Supplementary note: sequence edits to a nanobody modelled on the protease adapter ClpS

The target is ClpS from Paracoccaceae, the ATP-dependent Clp protease adapter protein, which helps deliver certain substrates to the Clp protease for degradation; the sequence used may be one domain of it. The binder is a nanobody of 125 residues. Both chains are numbered sequentially along the sequences shown.

Target sequence: MSEKVVLLPKTATRSAPARPALHRVLLVNDDFTPRDFVVTVLGAVFRMGPERARGVMLTAHRRGCCVVAVFTREVAETKAGQATAMGTRAGYPLRFTTEPEC

Starting nanobody: DVQLVESGGGSVQAGGSLRLSCAASGKIVFIFAMGWFRQAPGKEREGVAAGIRYSSRTYYADSVKGRFTVSLDNAENTVYLQMNSLKPEDTALYYCAAEVVGFPGEWEAELVDYWGQGTQVTVSS

Structure prediction before any mutation:
Amino acid sequence: MSEKVVLLPKTATRSAPARPALHRVLLVNDDFTPRDFVVTVLGAVFRMGPERARGVMLTAHRRGCCVVAVFTREVAETKAGQATAMGTRAGYPLRFTTEPEC
Amino acid sequence: DVQLVESGGGSVQAGGSLRLSCAASGKIVFIFAMGWFRQAPGKEREGVAAGIRYSSRTYYADSVKGRFTVSLDNAENTVYLQMNSLKPEDTALYYCAAEVVGFPGEWEAELVDYWGQGTQVTVSS
Repeated sequence: MSEKVVLLPKTATRSAPARPALHRVLLVNDDFTPRDFVVTVLGAVFRMGPERARGVMLTAHRRGCCVVAVFTREVAETKAGQATAMGTRAGYPLRFTTEPEC
Repeated sequence: DVQLVESGGGSVQAGGSLRLSCAASGKIVFIFAMGWFRQAPGKEREGVAAGIRYSSRTYYADSVKGRFTVSLDNAENTVYLQMNSLKPEDTALYYCAAEVVGFPGEWEAELVDYWGQGTQVTVSS
């Protein structure tokens, strides 16, 4: 009894499967979204503590944007869209974008 | 976890007023929205009113607009529902609700992460 060959990719010896492409999620600075609201979103969507969230916001303010997290492409797009949608529902121009890590 | 405790329910005659309140405790920092649903006997639970934390945005069911006012006290993590000009059809079990992660939409039961136990409001004719 062995593992199914189809589910175990042992056909290529030292050749490893390509790694999933990673994408970063970026908080884009804006001057209208209240800081406490941004902290709420960062905590809810990215499980970020309040102190780290404030650091992310400071960096975004200084540099225009700040990396929040890194995921596979599909997860990064989903979480960025979710966080952006929370801002839209609250009436703010809050925006999260994604881009390839490399 | 988040715990929600409602108060303020009771019985009034038509035309009267009641004020509901709901205090949140626990992991409240990440609550996105708080508000109210209601369920009358034999009917589906319906959204009544909600507010979004740190925002002036609110939701009201059409049947309560102009009569009910929702407000959030972000410092006390408490949501209120001021119910004026009450009608017998407002009789229901009123539930406090909290949404942690917001999705597109308004105030829908599918989006609620935490529910209170409910407080009865009875409006007699």

The site on the target combines helix residues, among them Asp36, Phe37, Gly43, Ala44, Gln82, Met86, Arg89 and Ala90, with the loop residues Gly91 and Tyr92. Most of this surface is small or greasy, with a positive charge at Arg89 and a negative one at Asp36. Every structure and every effect on binding described here is a model's computed estimate, plausible perhaps, but not a measurement.

In the starting model, the nanobody's first loop places Phe30 on target Gly43 and Ala44, and Phe32 on target Phe37, Met86 and Arg89. In the second loop, Ile52 covers Arg89 and Ala90, Tyr54 lies on Asp36 and Phe37, and the side chains of Ser55 and Arg57 hydrogen-bond to the target backbone at Ala90 and Arg89. In the third, Glu99 forms a salt bridge with Arg89, while Phe103, Gly105 and Glu106 reach Arg89 through their own backbones. This design is the first baseline; each round edits the current baseline.

Round 1. The paired edits Phe30Ser and Leu111Gln are predicted to enhance affinity for the target, and the pair becomes the new baseline. Phe30 rests on target Gly43 and Ala44; Ser30 keeps only Ala44. Residue 111, in the third loop, makes only slight contact with Arg89 before and after. Nearby, binder Val100 gains contact with Ala44. A smaller residue at 30 may suit these small target residues, but the two edits are not separated.

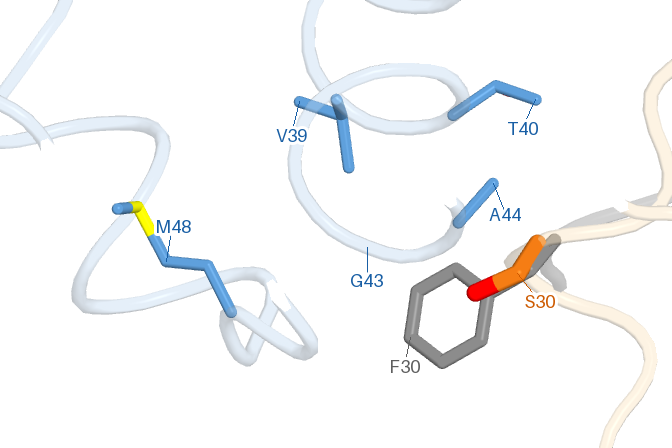
Close-up of Phe30Ser, with the old side chain in gray, the new one in orange, and target residues Val39, Thr40, Gly43, Ala44 and Met48 in blue. Here and below, any dashes link polar atoms that lie close in one sampled model; the discussion ignores those that don't recur across predictions.

Round 2. Computed Tyr54Lys with Gly105Asn vs. the baseline: strongly negative for binding, so the baseline stays. Tyr54 lies on target Asp36 and Phe37, and its backbone hydrogen-bonds to Tyr92; Gly105 makes a backbone hydrogen bond to Arg89. The model finds no reliable placement for the variant, so no new contacts can be read. Lysine could pair with Asp36 by charge, but it lacks the aromatic ring that covers Phe37, a likely part of the loss.

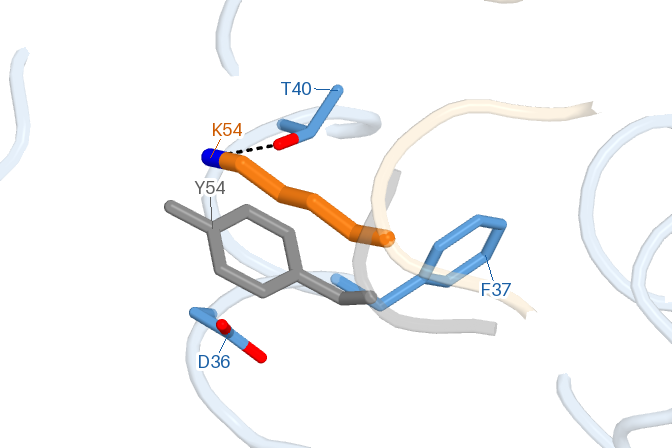
Close-up of Tyr54Lys with target residues Asp36, Phe37 and Thr40.

Round 3. Phe32Leu together with Ser55Arg is likely a severe setback, and the edits are dropped. Phe32 packs against target Phe37, Met86 and Arg89, while Ser55 hydrogen-bonds to the backbone of Ala90 and touches Tyr92. The variant's binding pose is too uncertain to interpret. One edit removes an aromatic ring and the other puts a large positive charge in place of a small polar group; either could do harm, and the round cannot say which.

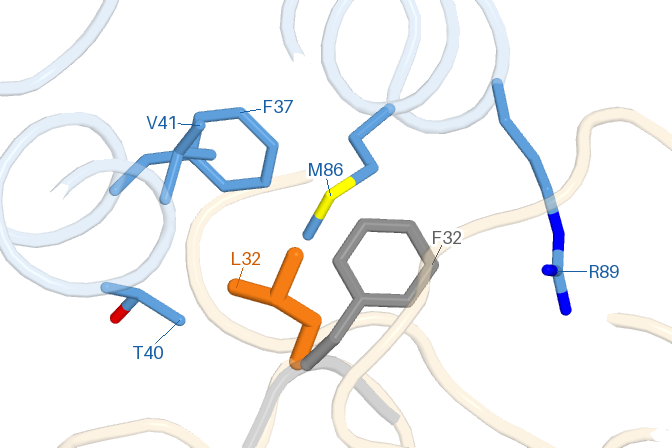
Close-up of Phe32Leu, the variant laid onto the earlier design's pose, with target residues Phe37, Thr40, Val41, Met86 and Arg89.

Round 4. Combined, Val29Phe and Ser30Val may well bind the target more tightly than the baseline, by the model's estimate, and they are carried forward. Val29 touches target Pro50 and makes a backbone hydrogen bond to Thr40; Phe29 covers Gly43, Gly49 and Pro50, though the Thr40 bond is absent from this model. Val30 contacts Gly43 as well as Ala44, where Ser30 had only Ala44. The likely gain is greasy contact, shared between two edits that are not tested apart.

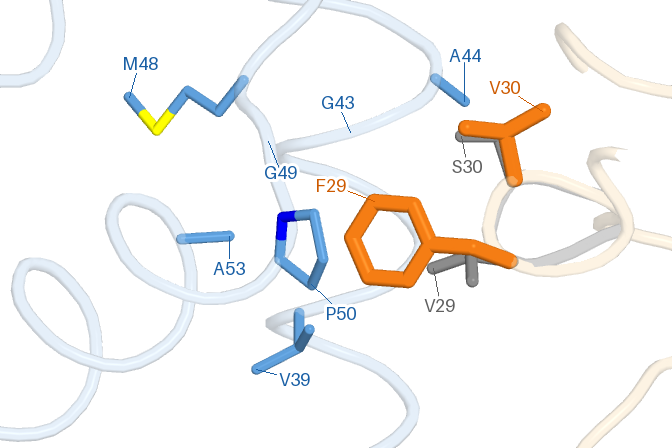
Close-up of Val29Phe and Ser30Val with target residues Val39, Gly43, Ala44, Met48, Gly49, Pro50 and Ala53.

Round 5. Predicted affinity for the Tyr54Phe and Arg57Asn double variant stays about the same, and the baseline is kept. Phe54 retains everything Tyr54 had: packing on target Asp36 and Phe37, and the backbone hydrogen bond to Tyr92. Asn57 still touches Ala90 and adds a side-chain hydrogen bond to the backbone of Arg89. Binder Phe103 also picks up Gln82. Both forms of residue 54 carry an aromatic ring, which may be why so little changes.

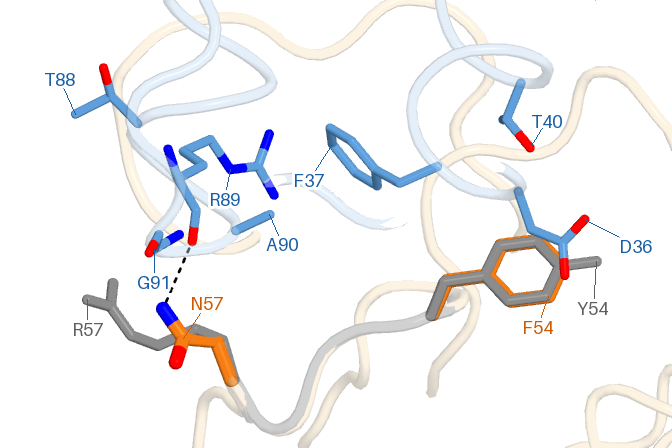
Close-up of Tyr54Phe and Arg57Asn with target residues Asp36, Phe37, Thr40, Thr88, Arg89, Ala90 and Gly91.

Round 6. Relative to the baseline, Tyr54Asn seems, in the prediction, to strongly disfavor complex formation with the target; the baseline stands. Here residue 54 changes alone. Tyr54's packing on target Asp36 and Phe37 has no dependable replacement, because the model does not settle on a pose. Asparagine is small and polar, a poor substitute for a ring beside Phe37.

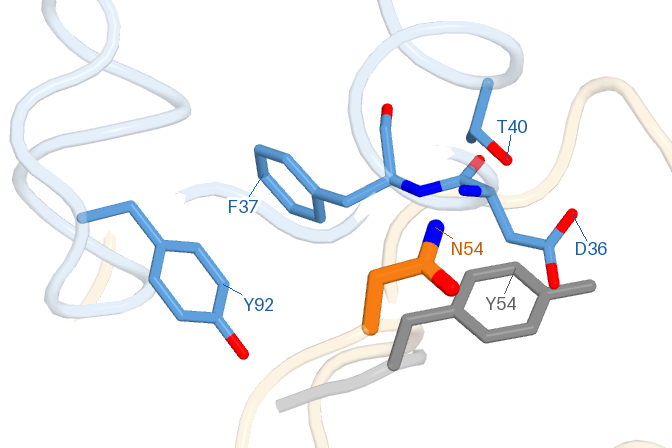
Close-up of Tyr54Asn, the variant laid onto the earlier design's pose, with target residues Asp36, Phe37, Thr40 and Tyr92.

Round 7. The Tyr54Gln and Phe103Val substitutions, made together, are predicted to reduce affinity for the target sharply, and neither is kept. Tyr54 has the same contacts as before, and Phe103 meets target Arg89 through a backbone hydrogen bond. Again the predicted complex is too unsure to show what replaces them. Glutamine, like asparagine, offers no aromatic surface to Phe37, but the share owed to Phe103Val is unknown.

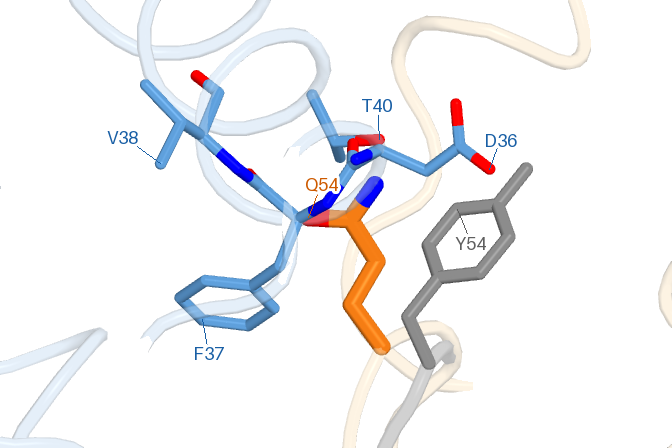
Close-up of Tyr54Gln, the variant laid onto the earlier design's pose, with target residues Asp36, Phe37, Val38 and Thr40.

Round 8. Computed Phe32Tyr with Arg57Gln vs. the baseline: strongly negative for binding, and the baseline is unchanged. Phe32 sits on target Phe37, Met86 and Arg89; Arg57 touches Ala90. With no trustworthy pose for the variant, its contacts cannot be compared. Tyrosine keeps the ring but adds a polar hydroxyl in a largely greasy spot, one possible cause; the pair leaves the blame unassigned.

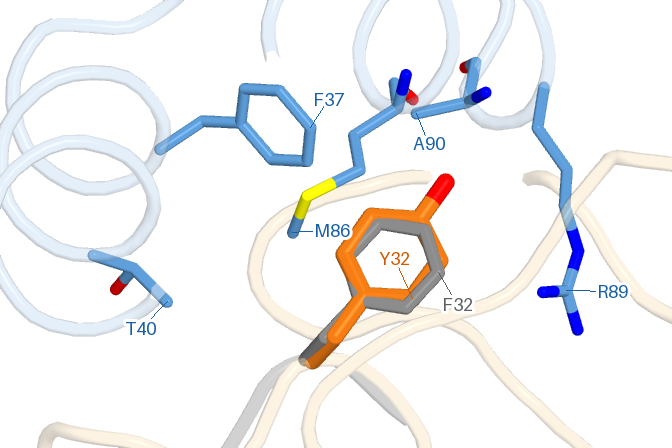
Close-up of Phe32Tyr, the variant laid onto the earlier design's pose, with target residues Phe37, Thr40, Met86, Arg89 and Ala90.

Round 9. Val30Leu is likely a severe setback, and Val30 remains in the baseline. Val30 touches target Gly43 and Ala44; Leu30 keeps only Gly43. The neighboring Phe29 also loses its packing on Gly43, Gly49 and Pro50. Both side chains are greasy, so size or shape is the likelier problem: the longer leucine may not fit alongside Phe29.

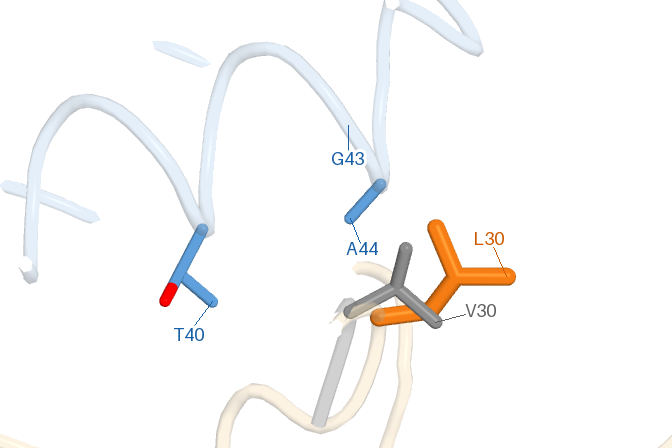
Close-up of Val30Leu with target residues Thr40, Gly43 and Ala44.

Round 10. Taken alone, the Phe103Gly variant may well bind the target more tightly than the baseline, according to the prediction, and it becomes the new baseline. The backbone hydrogen bond from residue 103 to target Arg89 survives the change, while binder Val101 loses its contact with Ala44. The listed contacts do not account for the gain, though they suggest that the large phenyl side chain was contributing little.

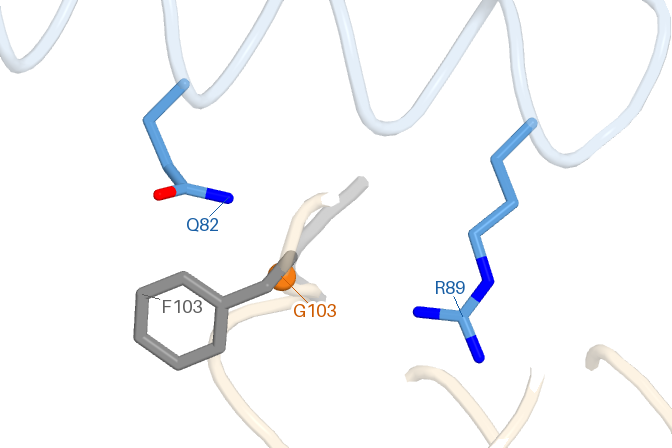
Close-up of Phe103Gly with target residues Gln82 and Arg89.

Round 11. Predicted affinity for the Ile31Thr and Ile52Lys double variant goes down steeply, so both isoleucines stay. Ile31 only grazes target Thr40, whereas Ile52 packs on Arg89 and Ala90. The model gives no firm pose for the variant. Lysine would bring a positive charge towards the positive Arg89, a plausible source of trouble, although Ile31Thr is not ruled out.

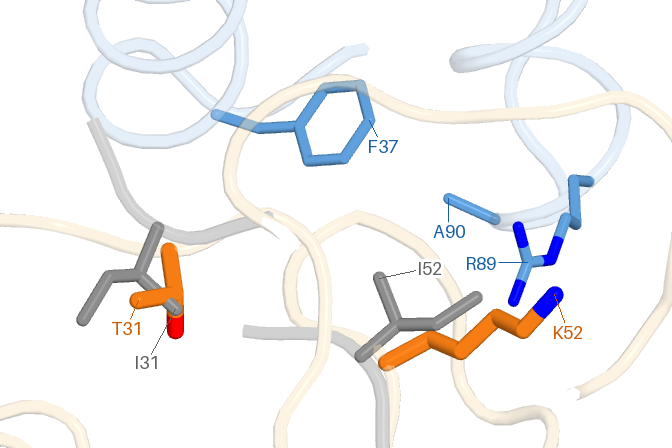
Close-up of Ile52Lys and Ile31Thr, the variant laid onto the earlier design's pose, with target residues Phe37, Arg89 and Ala90.

Round 12. Relative to the baseline, Tyr54Gly seems, in the model, to strongly disfavor complex formation with the target, and it is not adopted. Gly54 keeps the backbone hydrogen bond to target Tyr92 but loses the packing on Asp36 and Phe37. Binder Arg53 gains a hydrogen bond to Thr40, Phe29 loses Gly49, and binder Lys27 comes near the like-charged Arg47. With the backbone bond intact, the missing side chain is the likely cause.

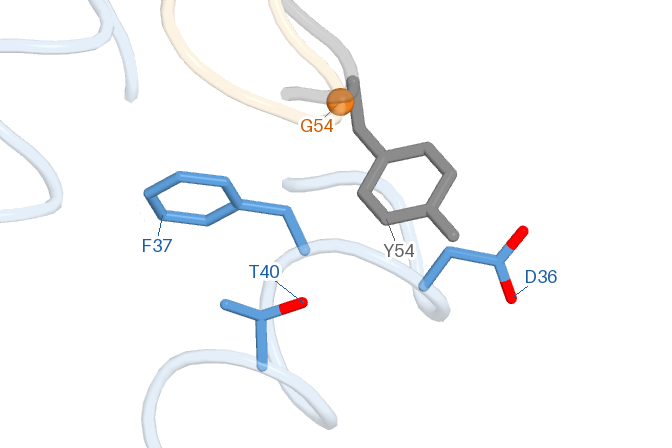
Close-up of Tyr54Gly with target residues Asp36, Phe37 and Thr40.

Round 13. The Tyr54Val and Gly103His substitutions together are predicted to reduce affinity for the target sharply; the baseline holds. Val54 still packs on target Asp36 and Phe37, adds Pro34, and keeps the backbone bond to Tyr92. His103 likewise keeps its backbone bond to Arg89. Arg53 gains Thr40 and Val101 gains Ala44, but Phe29 loses Gly43 and Gly49. Valine is greasy but not aromatic, which may matter here; the contacts alone do not explain so large a drop.

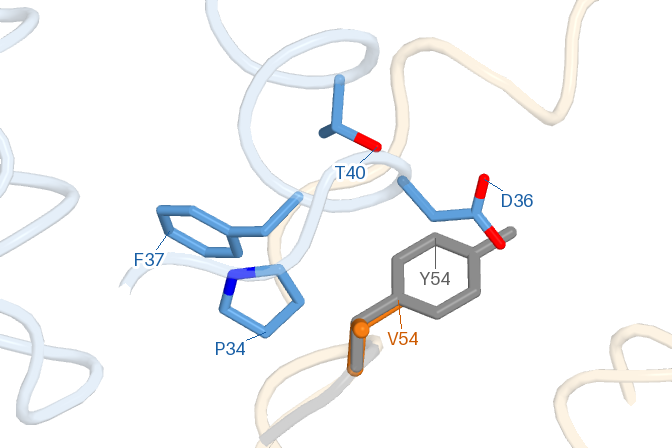
Close-up of Tyr54Val with target residues Pro34, Asp36, Phe37 and Thr40.

Round 14. Computed Phe32Tyr vs. the baseline, this time on its own: strongly negative for binding, and Phe32 stays. Tyr32 still packs on target Met86 and Arg89 and gains a hydrogen bond to Arg89, but its contact with Phe37 is gone. The new polar bond evidently does not compensate in the prediction, perhaps because the hydroxyl is poorly suited to this greasy spot.

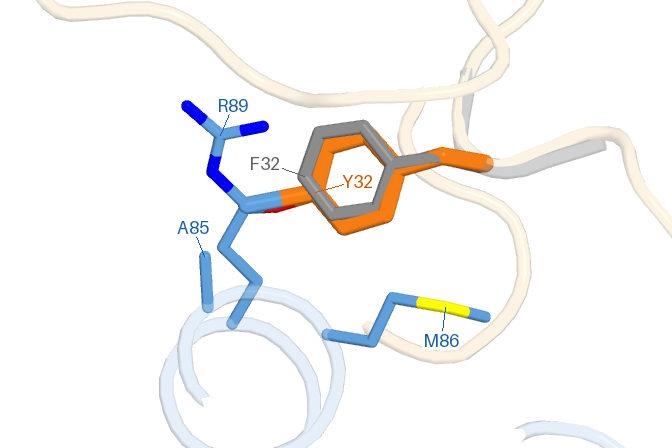
Close-up of Phe32Tyr, the old binder laid onto the new pose, with target residues Ala85, Met86 and Arg89.

Round 15. Ile52Leu with Arg57Asn is likely a setback, a plain one, and the baseline is kept. Leu52 packs on the same target residues as Ile52, Arg89 and Ala90. Asn57 hydrogen-bonds to the backbone of both Arg89 and Ala90, but loses Arg57's packing on Ala90. That lost packing may contribute, yet the contacts give no clear explanation, and the edits are not separated.

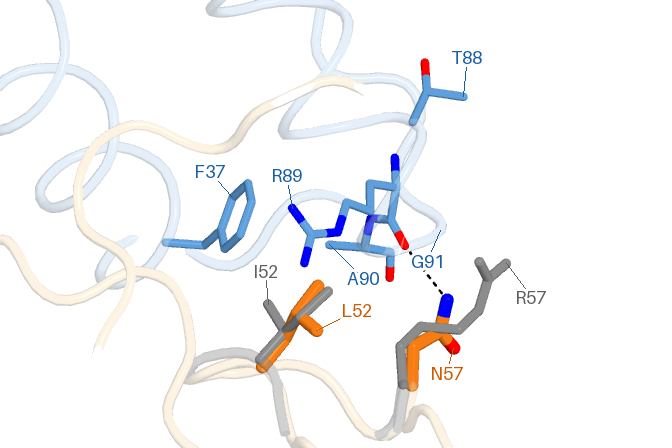
Close-up of Arg57Asn and Ile52Leu with target residues Phe37, Thr88, Arg89, Ala90 and Gly91.

Round 16. Made together, Ser55Asp and Glu106Thr may well bind the target far less tightly than the baseline, the model suggests, and they are rejected. Asp55 hydrogen-bonds to target Tyr92 but gives up Ala90, and Thr106 has no lasting contact in place of Glu106's backbone bond to Arg89. The whole pose shifts: Phe32 reaches Ala90, Tyr54 reaches Pro34 and Thr40, and Phe29 loses Gly43, Gly49 and Pro50. The lost anchoring around Ala90 and Arg89 is a likely factor, but neither edit can be singled out.

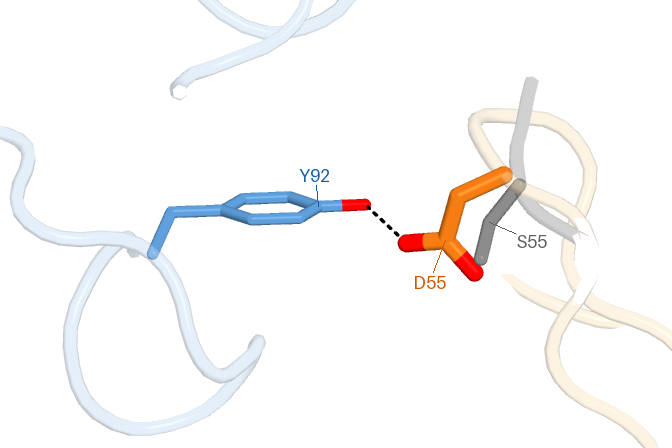
Close-up of Ser55Asp, the old binder laid onto the new pose, with target residue Tyr92.

The best design overall is the baseline set in round 10. It differs from the start by Val29Phe, Phe30Val, Phe103Gly and Leu111Gln, is predicted to bind far better than the start, and has a confidently modelled interface.

Final nanobody: DVQLVESGGGSVQAGGSLRLSCAASGKIFVIFAMGWFRQAPGKEREGVAAGIRYSSRTYYADSVKGRFTVSLDNAENTVYLQMNSLKPEDTALYYCAAEVVGGPGEWEAEQVDYWGQGTQVTVSS

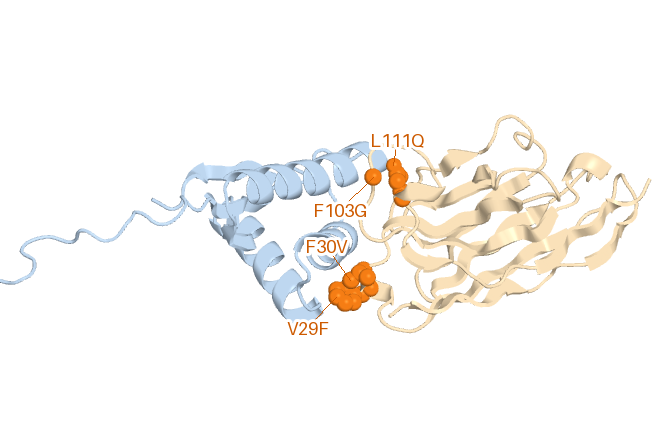
The whole final complex, with the target in pale blue, the binder in pale orange, and the side chains that differ from the start as orange spheres.

What this target wants from a binder, as far as the predictions go, is mostly greasy contact backed by a few polar anchors. They favor an aromatic side chain at 54, over target Asp36 and Phe37: phenylalanine holds level alongside Arg57Asn, while every non-aromatic replacement fares far worse, alone or paired. At 32 they favor phenylalanine itself, since tyrosine fails even alone; leucine was tried only with Ser55Arg.

Against Gly43 and Ala44, valine at 30 is favored over leucine, next to Phe29, whose own benefit is not isolated. At 103, glycine is favored over phenylalanine, and the backbone bond to Arg89 does not need a large side chain. Isoleucine at 52 looks worth keeping, and a positive charge there, facing Arg89, is best avoided. Small, uncharged serine at 55 also seems preferable to arginine or aspartate. The evidence at 52 and 55 comes only from paired edits. Position 57 is less clear, as asparagine appears once in a neutral pair and once in a worse one.

Glu99, with its salt bridge to Arg89, is never varied; keeping it is sensible but untested. The backbone bonds of Gly105 and Glu106 to Arg89 also merit care, though each was edited only alongside another change.